A glutamate on a helix of the target, a protease inhibitor I9 family protein from Sporosarcina, sits within a cluster of hydrogen bonds from the starting antibody Fv. All structures and binding effects described here are computed, not measured in a laboratory.

Target: MKPRITIGSEVDIHTLEFVQVIIEFSTPPAHILMRTSQNISVEEGNERVQKSYEDFQKELSILLKEEGYSYTILHRYTASLNGVAMELQGIAIQQLLSSQVIQGIYPNREMRIPEKPLM

Starting design: VH: EVQLVESGGGLVQPGGSLKLSCAASGFTFSSHGMNWVRQAPGKGLEWVARILSKSNSYDTYYADSVKDRFTISRDDSKNTAYLQMNNLKTEDTAVYYCARKVVSGRSKTIYWGQGTLVTVSS VL: QTVVTQEPSLTVSPGGTVTLTCGSSTGDAPLLYMLNWVQQKPGQAPRGLIGSARYRVSGTPARFSGSLLGGKAALTLSGVQPEDEAEYYCLLPEPRGLVFGGGTKLTVL

Backbone model:
Amino acid sequence: MKPRITIGSEVDIHTLEFVQVIIEFSTPPAHILMRTSQNISVEEGNERVQKSYEDFQKELSILLKEEGYSYTILHRYTASLNGVAMELQGIAIQQLLSSQVIQGIYPNREMRIPEKPLM
Amino acid sequence: EVQLVESGGGLVQPGGSLKLSCAASGFTFSSHGMNWVRQAPGKGLEWVARILSKSNSYDTYYADSVKDRFTISRDDSKNTAYLQMNNLKTEDTAVYYCARKVVSGRSKTIYWGQGTLVTVSS
Amino acid sequence: QTVVTQEPSLTVSPGGTVTLTCGSSTGDAPLLYMLNWVQQKPGQAPRGLIGSARYRVSGTPARFSGSLLGGKAALTLSGVQPEDEAEYYCLLPEPRGLVFGGGTKLTVL
């Protein structure tokens, strides 16, 4: 069974135009890791977040750059969201559907992540 | 113009070894991954191996049928990819093509060389 | 382990219309957007016809068109010419390598 990646309904994966998206990683921010796992120090949380970014960059190189697609990382988030804002062609997003790091892909317009999605 | 020219094919006995070369020109070789694909007489196309570009640490991948017998490599200073084939079997008889992925506007395609014949026979 | 399935053979009269199909065993419809169609005439190296499921490679005659239909990729030839007699492969590019279908032998009678 392959991982499920959530794609926001407004993200156009068929356009040749460049679009801006928010990429949410499966690894949560360090403060969430510390709340959900006892014995995780801030240093360990930050190391897991940094590794997720390194894994993501390796995936982008393999899934996009190696396949001839351009992209630009616009911003990196580590606080309320572990992820990036990036720009790429809509059709290149299809390459990301096999990612092991990505949890969600959303339009770069309204990126507020609920702080307590489950109560 | 983009060219991929395979060489090194020939007749070899079972258990023997052969090294194929793919000389590339007309593009920035070091920025692209390379593939070997083979076709046995009267059969379809079969992917053999892939080597990624330098930016992806030259990582390699192999079809199960050739794993541990074949080694793909490259020398970016010579714009050349290689396929070292060891412990050859009659089933390895095929035309071997090198190939690369190409993106042009809306289209992502494969560019092919002309192939080199490997015959494994007693 | 992705398997790509094609019709083994099809026959069409000159000037006719034929559709070749390509399906993936994983049912992974988003990956079909990356599917390629390749033509191979007897004694020749393969030649790309359609990239990214629907876009003709430069030099591909307009009678060839690619589409995605009912969870499969389709290659439609309209106004088939005798020189279109060939083997047609679909392939899926994957991170590790390339996955080929078994090929469709198109006979033009």
């Amino acid at each position: 069974m392959k991982p499920r990646i959530t794609i926001g309904s407004e993200v156009d994966i068929h356009t040749l135009e460049f679009v801006q998206v928010i990429i949410e990683f499966s690894t949560p921010p360090a403060h969430i890791l510390m709340r959900t796992s006892q014995n995780i120090s801030v240093e360990e949380g930050n190391e897991r977040v940094q590794k997720s970014y390194e894994d993501f960059q390796k995936e982008l190189s393999i899934l996009l750059k190696e396949e001839g697609y351009s992209y630009t990382i616009l911003h990196r988030y580590t606080a309320s969201l572990n992820g990036v804002a990036m720009e790429l062609q809509g059709i290149a997003i299809q390459q990301l559907l096999s990612s092991q790091v990505i949890q969600g892909i959303y339009p770069n317009r309204e990126m507020r992540i609920p702080e307590k999605p489950l109560m | 113009e983009v060219q991929l020219v395979e060489s090194g094919g020939g007749l070899v006995q079972p258990g023997g070894s052969l090294k194929l070369s793919c000389a590339a020109s007309g593009f920035t070789f070091s920025s692209h991954g390379m593939n070997w694909v083979r076709q046995a007489p009267g059969k379809g196309l079969e992917w053999v191996a892939r080597i990624l570009s330098k930016s992806n640490s030259y990582d390699t991948y192999y079809a199960d049928s050739v794993k541990d017998r074949f080694t793909i490599s490259r020398d970016d200073s010579k714009n050349t990819a290689y396929l070292q084939m060891n412990n050859l079997k009659t089933e390895d008889t095929a035309v071997y093509y090198c190939a690369r992925k190409v993106v042009s506007g809306r289209s992502k395609t494969i560019y092919w060389g002309q192939g080199t014949l490997v015959t494994v026979s007693s | 382990q992705t398997v790509v399935t094609q019709e083994p053979s099809l026959t069409v009269s000159p000037g006719g219309t034929v559709t070749l199909t390509c399906g993936s065993s994983t049912g992974d419809a988003p990956l079909l957007y990356m599917l390629n169609w390749v033509q191979q005439k007897p004694g020749q190296a393969p030649r790309g016809l359609i990239g990214s499921a629907r876009y003709r490679v430069s030099g591909t005659p307009a009678r060839f068109s690619g589409s995605l239909l009912g969870g499969k990729a389709a290659l439609t030839l309209s106004g088939v010419q005798p020189e279109d007699e060939a083997e047609y492969y679909c392939l899926l590019p994957e991170p590790r390598g390339l996955v080929f279908g078994g090929g469709t032998k198109l006979t033009v009678l």

The prefixes H: and L: mark the binder's heavy and light chains, each numbered sequentially, and target residues have no prefix. The glutamate is E66, and its partners are H:G33, H:S53 and H:N56. Its neighbor E67 forms salt bridges with H:R50, H:K101 and H:K108, while CDR-L1 lies against I13, H14, Q94, Q95 and L97. Each variant is built on the current lead and compared with it.

What does K to R at position H:101, in CDR-H3, do?

Result: It is predicted to be helpful, and the variant becomes the current lead. Arginine keeps the salt bridge to E67 without lysine's packing against it. Elsewhere, H:V103 gains contact with Y69 and L:Y33 with L97, so the benefit may be indirect.

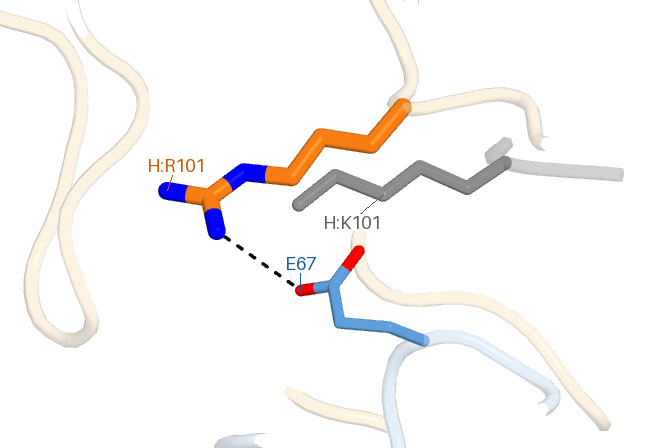
K to R at position H:101 beside E67, with the old side chain gray, the new one orange and target residues blue. Here and below, any dashes link polar atoms that lie close in one sampled model; a bond that most other predictions lack is treated as absent in the text.

How does R to L at position H:106, in CDR-H3, fare?

Result: The variant is predicted to bind more weakly. Leucine still rests against L16 but cannot replace arginine's hydrogen bond to the H14 backbone, which probably explains the cost.

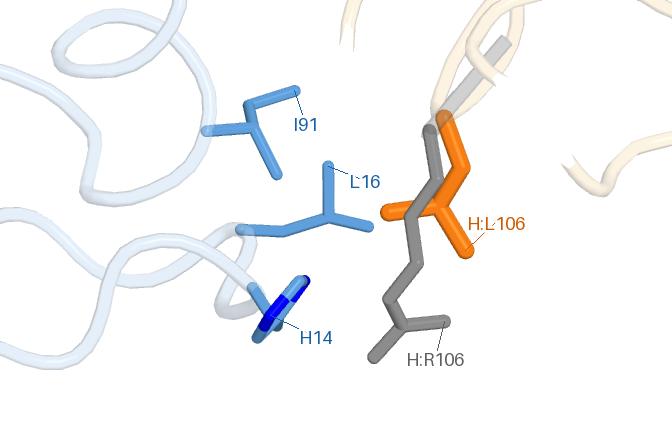
R to L at position H:106, with H14, L16 and I91.

What about L to G at position L:31, in CDR-L1?

Result: It is predicted to be harmless, and the lead stands. Removing the side chain gives up contact with L97 and S98, so that packing seems to contribute little.

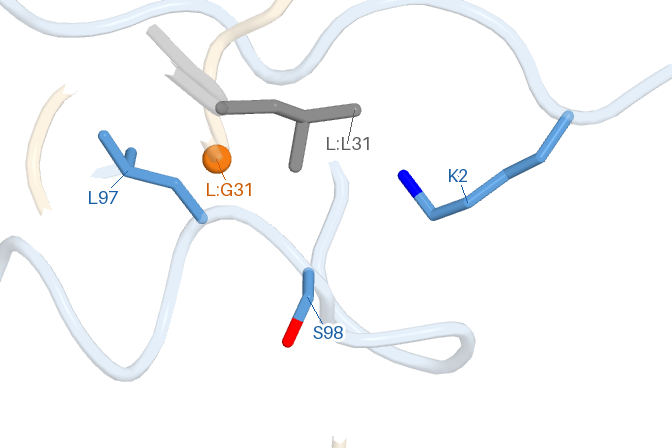
L to G at position L:31, with K2, L97 and S98.

What if S to T at position L:52, in CDR-L2, accompanies P to E at position L:95, in CDR-L3?

Result: The pair is predicted to destabilize the complex. The binder sits differently: threonine loses serine's faint contact with Q94, and glutamate meets S61 whereas proline lay against L63. Neither substitution can be blamed separately.

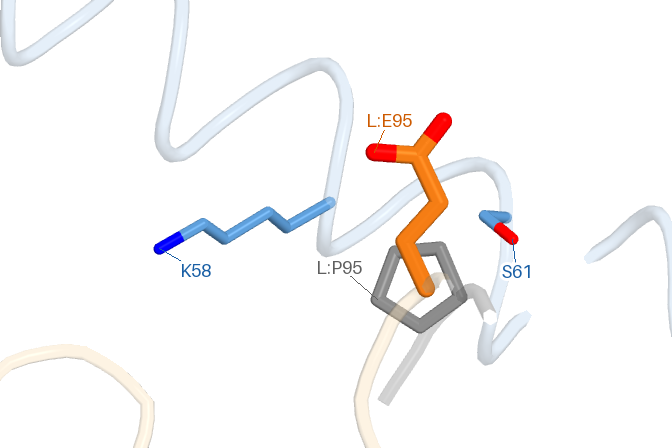
P to E at position L:95, with K58 and S61, the old binder overlaid on the new pose.

Does V to L at position H:103, in CDR-H3, matter?

Result: Predicted binding is about the same, so the lead stays. The longer side chain contacts E67 in place of Y69, in an altered pose with no evident advantage.

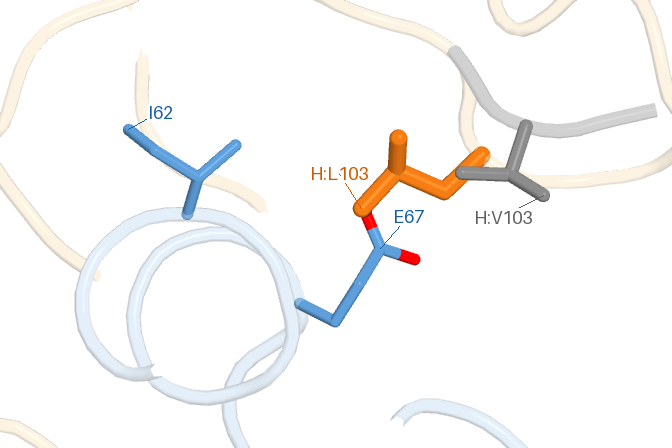
V to L at position H:103, with I62 and E67, the old binder overlaid on the new pose.

What follows from S to W at position H:55, in CDR-H2?

Result: It is predicted to be harmless but is not kept. Serine only grazes S61, K65 and E66, while tryptophan lies against G68 with the binder repositioned. The added surface brings no apparent gain.

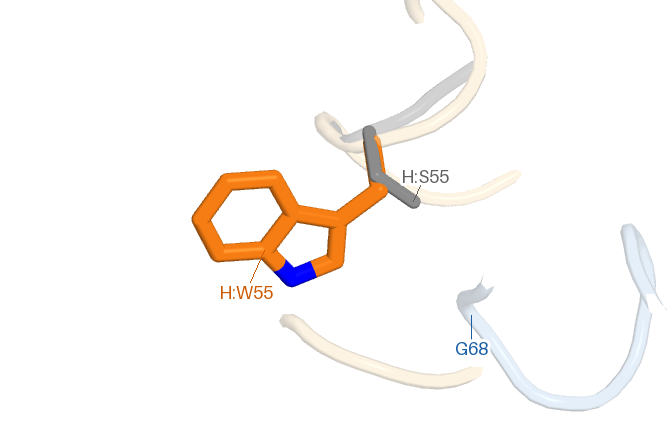
S to W at position H:55, with G68, the old binder overlaid on the new pose.

And N to Y at position H:56, next door?

Result: The variant is predicted to bind much more weakly. Asparagine hydrogen-bonds to E66 and to both the backbone and side chain of S61. With tyrosine, the binder cannot be placed reliably, plausibly because the ring is too large for this compact polar network.

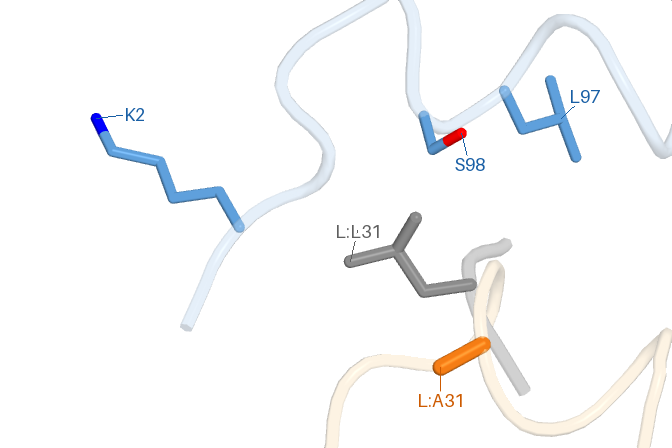
L to A at position L:31, with K2, L97 and S98.

The variant with L to A at position L:31 precedes that one in the series; how does it fare?

Result: It is predicted to be harmless, leaving the lead unchanged. Like glycine, alanine gives up leucine's contacts with L97 and S98, again suggesting that they are dispensable.

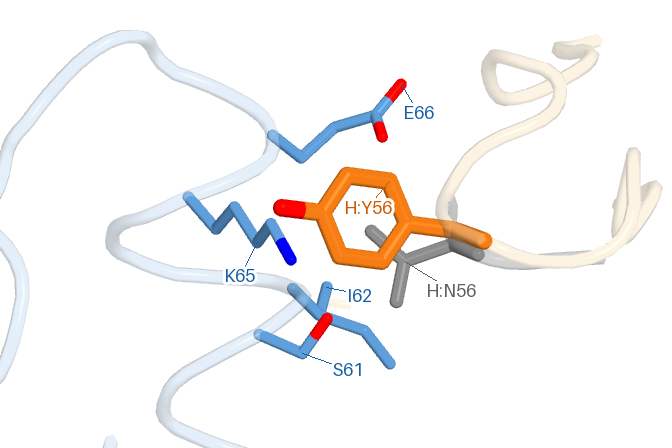
N to Y at position H:56, with S61, I62, K65 and E66, the variant overlaid on the earlier pose.

What does G to H at position H:33, in CDR-H1, do?

Result: It is predicted to be very harmful. Glycine's backbone hydrogen-bonds to E66, and the variant has no dependable bound arrangement. A bulky side chain probably blocks the close approach that this bond needs.

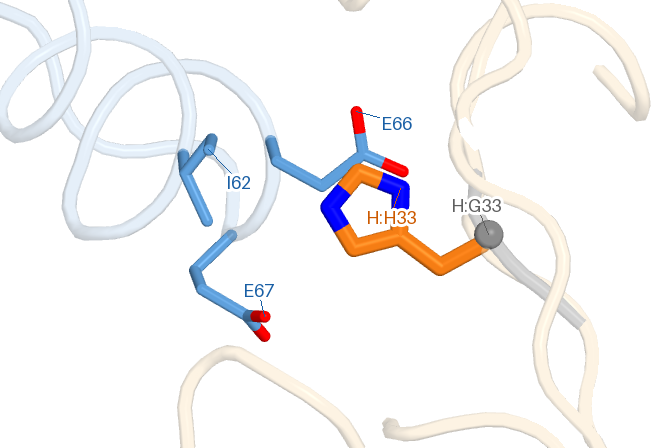
G to H at position H:33, with I62, E66 and E67, the variant overlaid on the earlier pose.

How does R to Y at position H:50, in CDR-H2, fare?

Result: It is predicted to be harmless, and the lead stands. Tyrosine gives up the salt bridge to E67 and only brushes E66 and E67. H:R101 gains packing against E67, which may compensate.

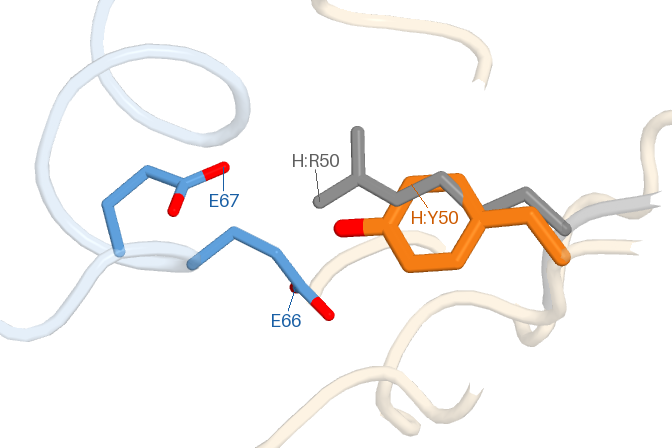
R to Y at position H:50, with E66 and E67.

What if R to P at position H:106 joins L to G at position L:31?

Result: The pair is predicted to be harmful. Proline loses the contacts with H14 and L16, and H:K108 loses its salt bridge to E67. Glycine trades side-chain packing for a backbone hydrogen bond with L97. Since that glycine is tolerated alone, proline is the likelier cause.

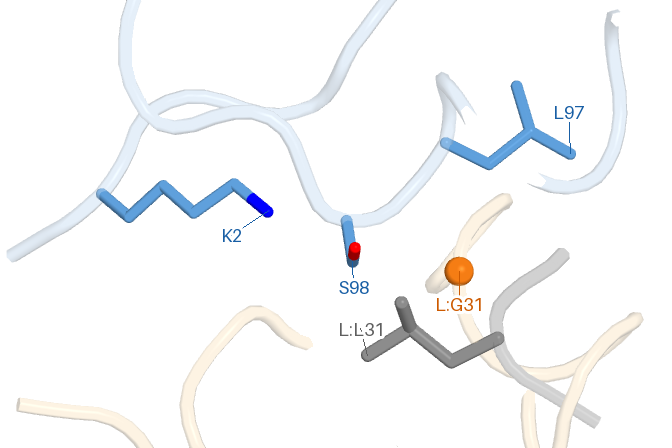
L to G at position L:31, with K2, L97 and S98.

What about R to D at position H:106 with T to I at position L:26, in CDR-L1?

Result: Together they are predicted to destabilize the complex greatly, and no reliable pose emerges. L:T26 has no stable target contact, whereas the short, acidic aspartate is unlikely to reproduce arginine's contacts with H14 and L16. That points toward H:106, though neither substitution is tested alone.

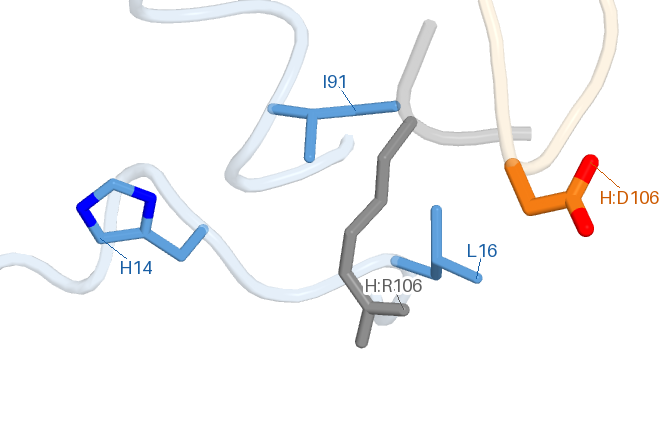
R to D at position H:106, with H14, L16 and I91.

What follows from Y to R at position L:33, in CDR-L1?

Result: The variant is predicted to bind far more weakly. Tyrosine nestles among I13, H14, Q94 and L97, and with arginine the binder's placement is uncertain. A flexible, charged side chain probably suits this partly nonpolar patch less well than a flat ring.

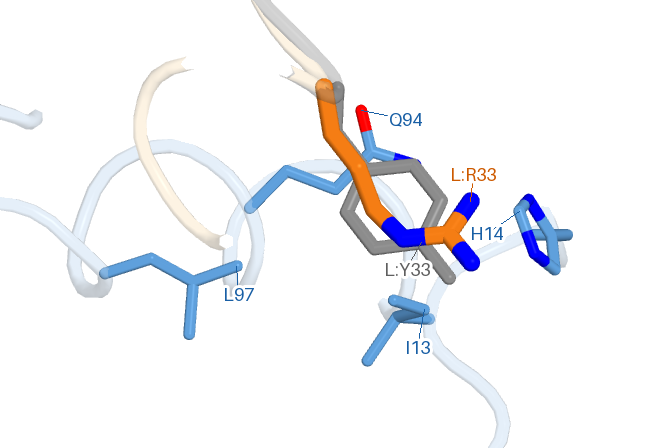
Y to R at position L:33, with I13, H14, Q94 and L97, the variant overlaid on the earlier pose.

Does K to W at position H:108, in CDR-H3, matter?

Result: It is predicted to be helpful and is carried forward. Lysine's salt bridge to E67 and hydrogen bond to Q95 disappear, and tryptophan makes no lasting target contact. Elsewhere, hydrogen bonds form from H:R101 to Q95 and from the H:S55 backbone to K65, and L:P30 reaches I7. However, H:R101 loses its salt bridge, and L:Y33 loses Q94 and L97. These contacts do not clearly explain the gain.

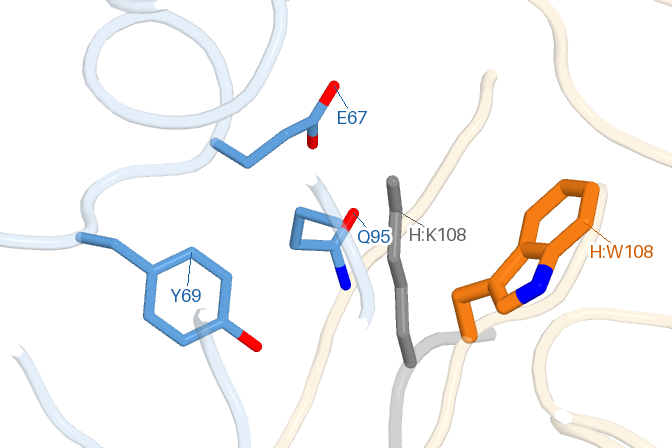
K to W at position H:108, with E67, Y69 and Q95.

What if P to R at position L:30 accompanies M to L at position L:34, both in CDR-L1?

Result: The variant is predicted to bind more tightly and becomes the current lead. Arginine keeps proline's contacts with I7 and L97 and adds a hydrogen bond to the I5 backbone. Leucine, like methionine, lies against Q94 and Q95. H:R101 regains its salt bridge to E67 and L:Y33 its contact with Q94, while L:P95 loses Q100. The benefit belongs to the pair.

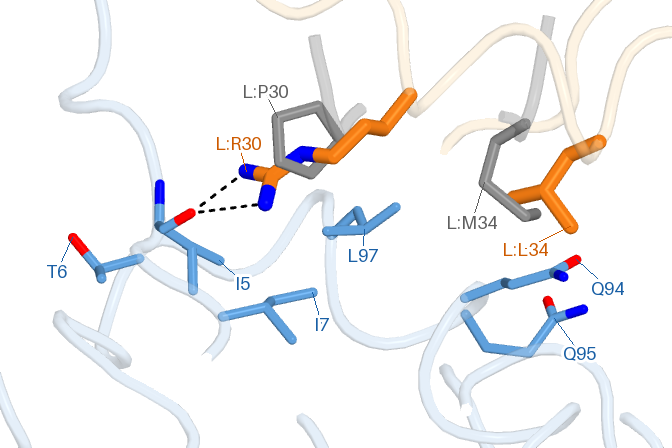
P to R at position L:30 and M to L at position L:34, with I5, I7, Q94, Q95 and L97.

What does V to Y at position H:103 do?

Result: It is predicted to be harmless but is not kept. The ring retains valine's contacts with E67 and Y69 and also reaches Q95. H:R101 loses its hydrogen bond to Q95, perhaps cancelling any gain.

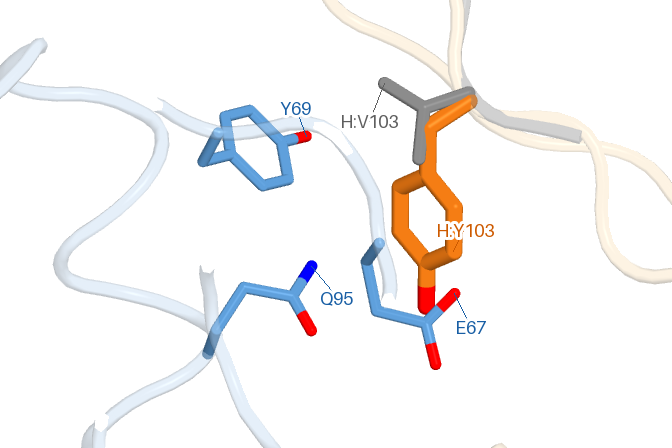
V to Y at position H:103, with E67, Y69 and Q95.

And V to Y at position H:103 with L to S at position L:34?

Result: The pair is predicted to be harmful. Serine only skims Q95, where leucine covers Q94 and Q95. Tyrosine contacts just Y69, and H:R101 loses its packing against E67 and its bond to Q95. As the tyrosine is tolerated alone, the small serine is the likely cause.

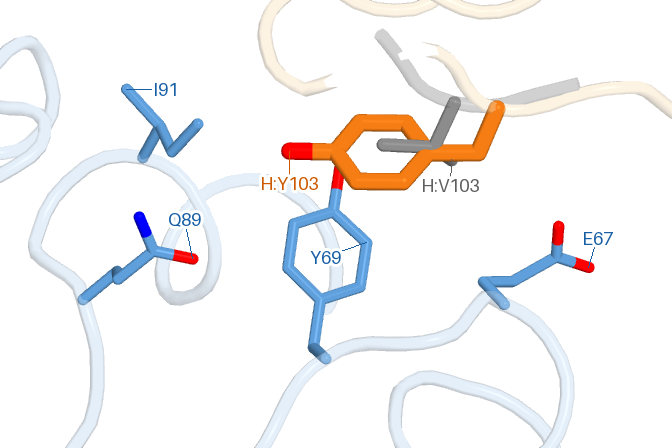
V to Y at position H:103, with E67, Y69, Q89 and I91.

The best design overall carries K to R at position H:101, K to W at position H:108, P to R at position L:30 and M to L at position L:34. It is predicted to bind far more tightly than the start, with a confidently modelled interface.

Final design: VH: EVQLVESGGGLVQPGGSLKLSCAASGFTFSSHGMNWVRQAPGKGLEWVARILSKSNSYDTYYADSVKDRFTISRDDSKNTAYLQMNNLKTEDTAVYYCARRVVSGRSWTIYWGQGTLVTVSS VL: QTVVTQEPSLTVSPGGTVTLTCGSSTGDARLLYLLNWVQQKPGQAPRGLIGSARYRVSGTPARFSGSLLGGKAALTLSGVQPEDEAEYYCLLPEPRGLVFGGGTKLTVL

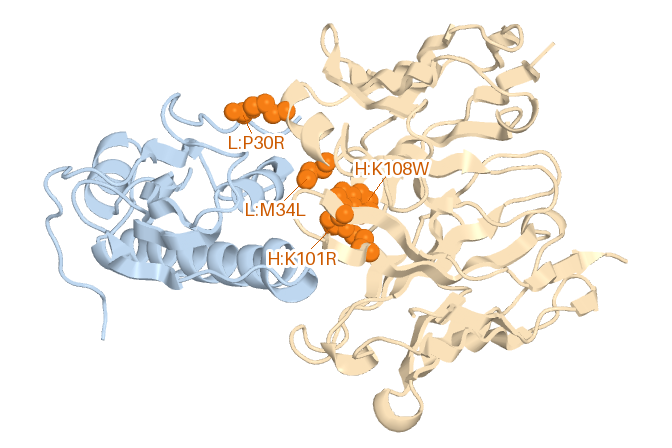
The whole final complex, with the target pale blue, the binder pale orange and side chains that differ from the start as orange spheres.

What does this target want from a binder?

The predictions favor compact hydrogen-bonding partners around E66: glycine at H:33, serine at H:53 and asparagine at H:56. They favor arginine at H:101 facing E67, arginine at H:106 reaching the H14 backbone, and tyrosine at L:33 against I13 and H14. Arginine at L:30 is favored together with leucine at L:34, whose nonpolar side chain covers Q94 and Q95.

Not every salt bridge to E67 appears necessary, since H:50 tolerates tyrosine and H:108 does better with tryptophan. Positions L:31, H:55 and H:103 accept the single substitutions tried. The predictions argue against rings at H:33 or H:56, arginine at L:33, replacing the arginine at H:106, and probably a small polar residue at L:34.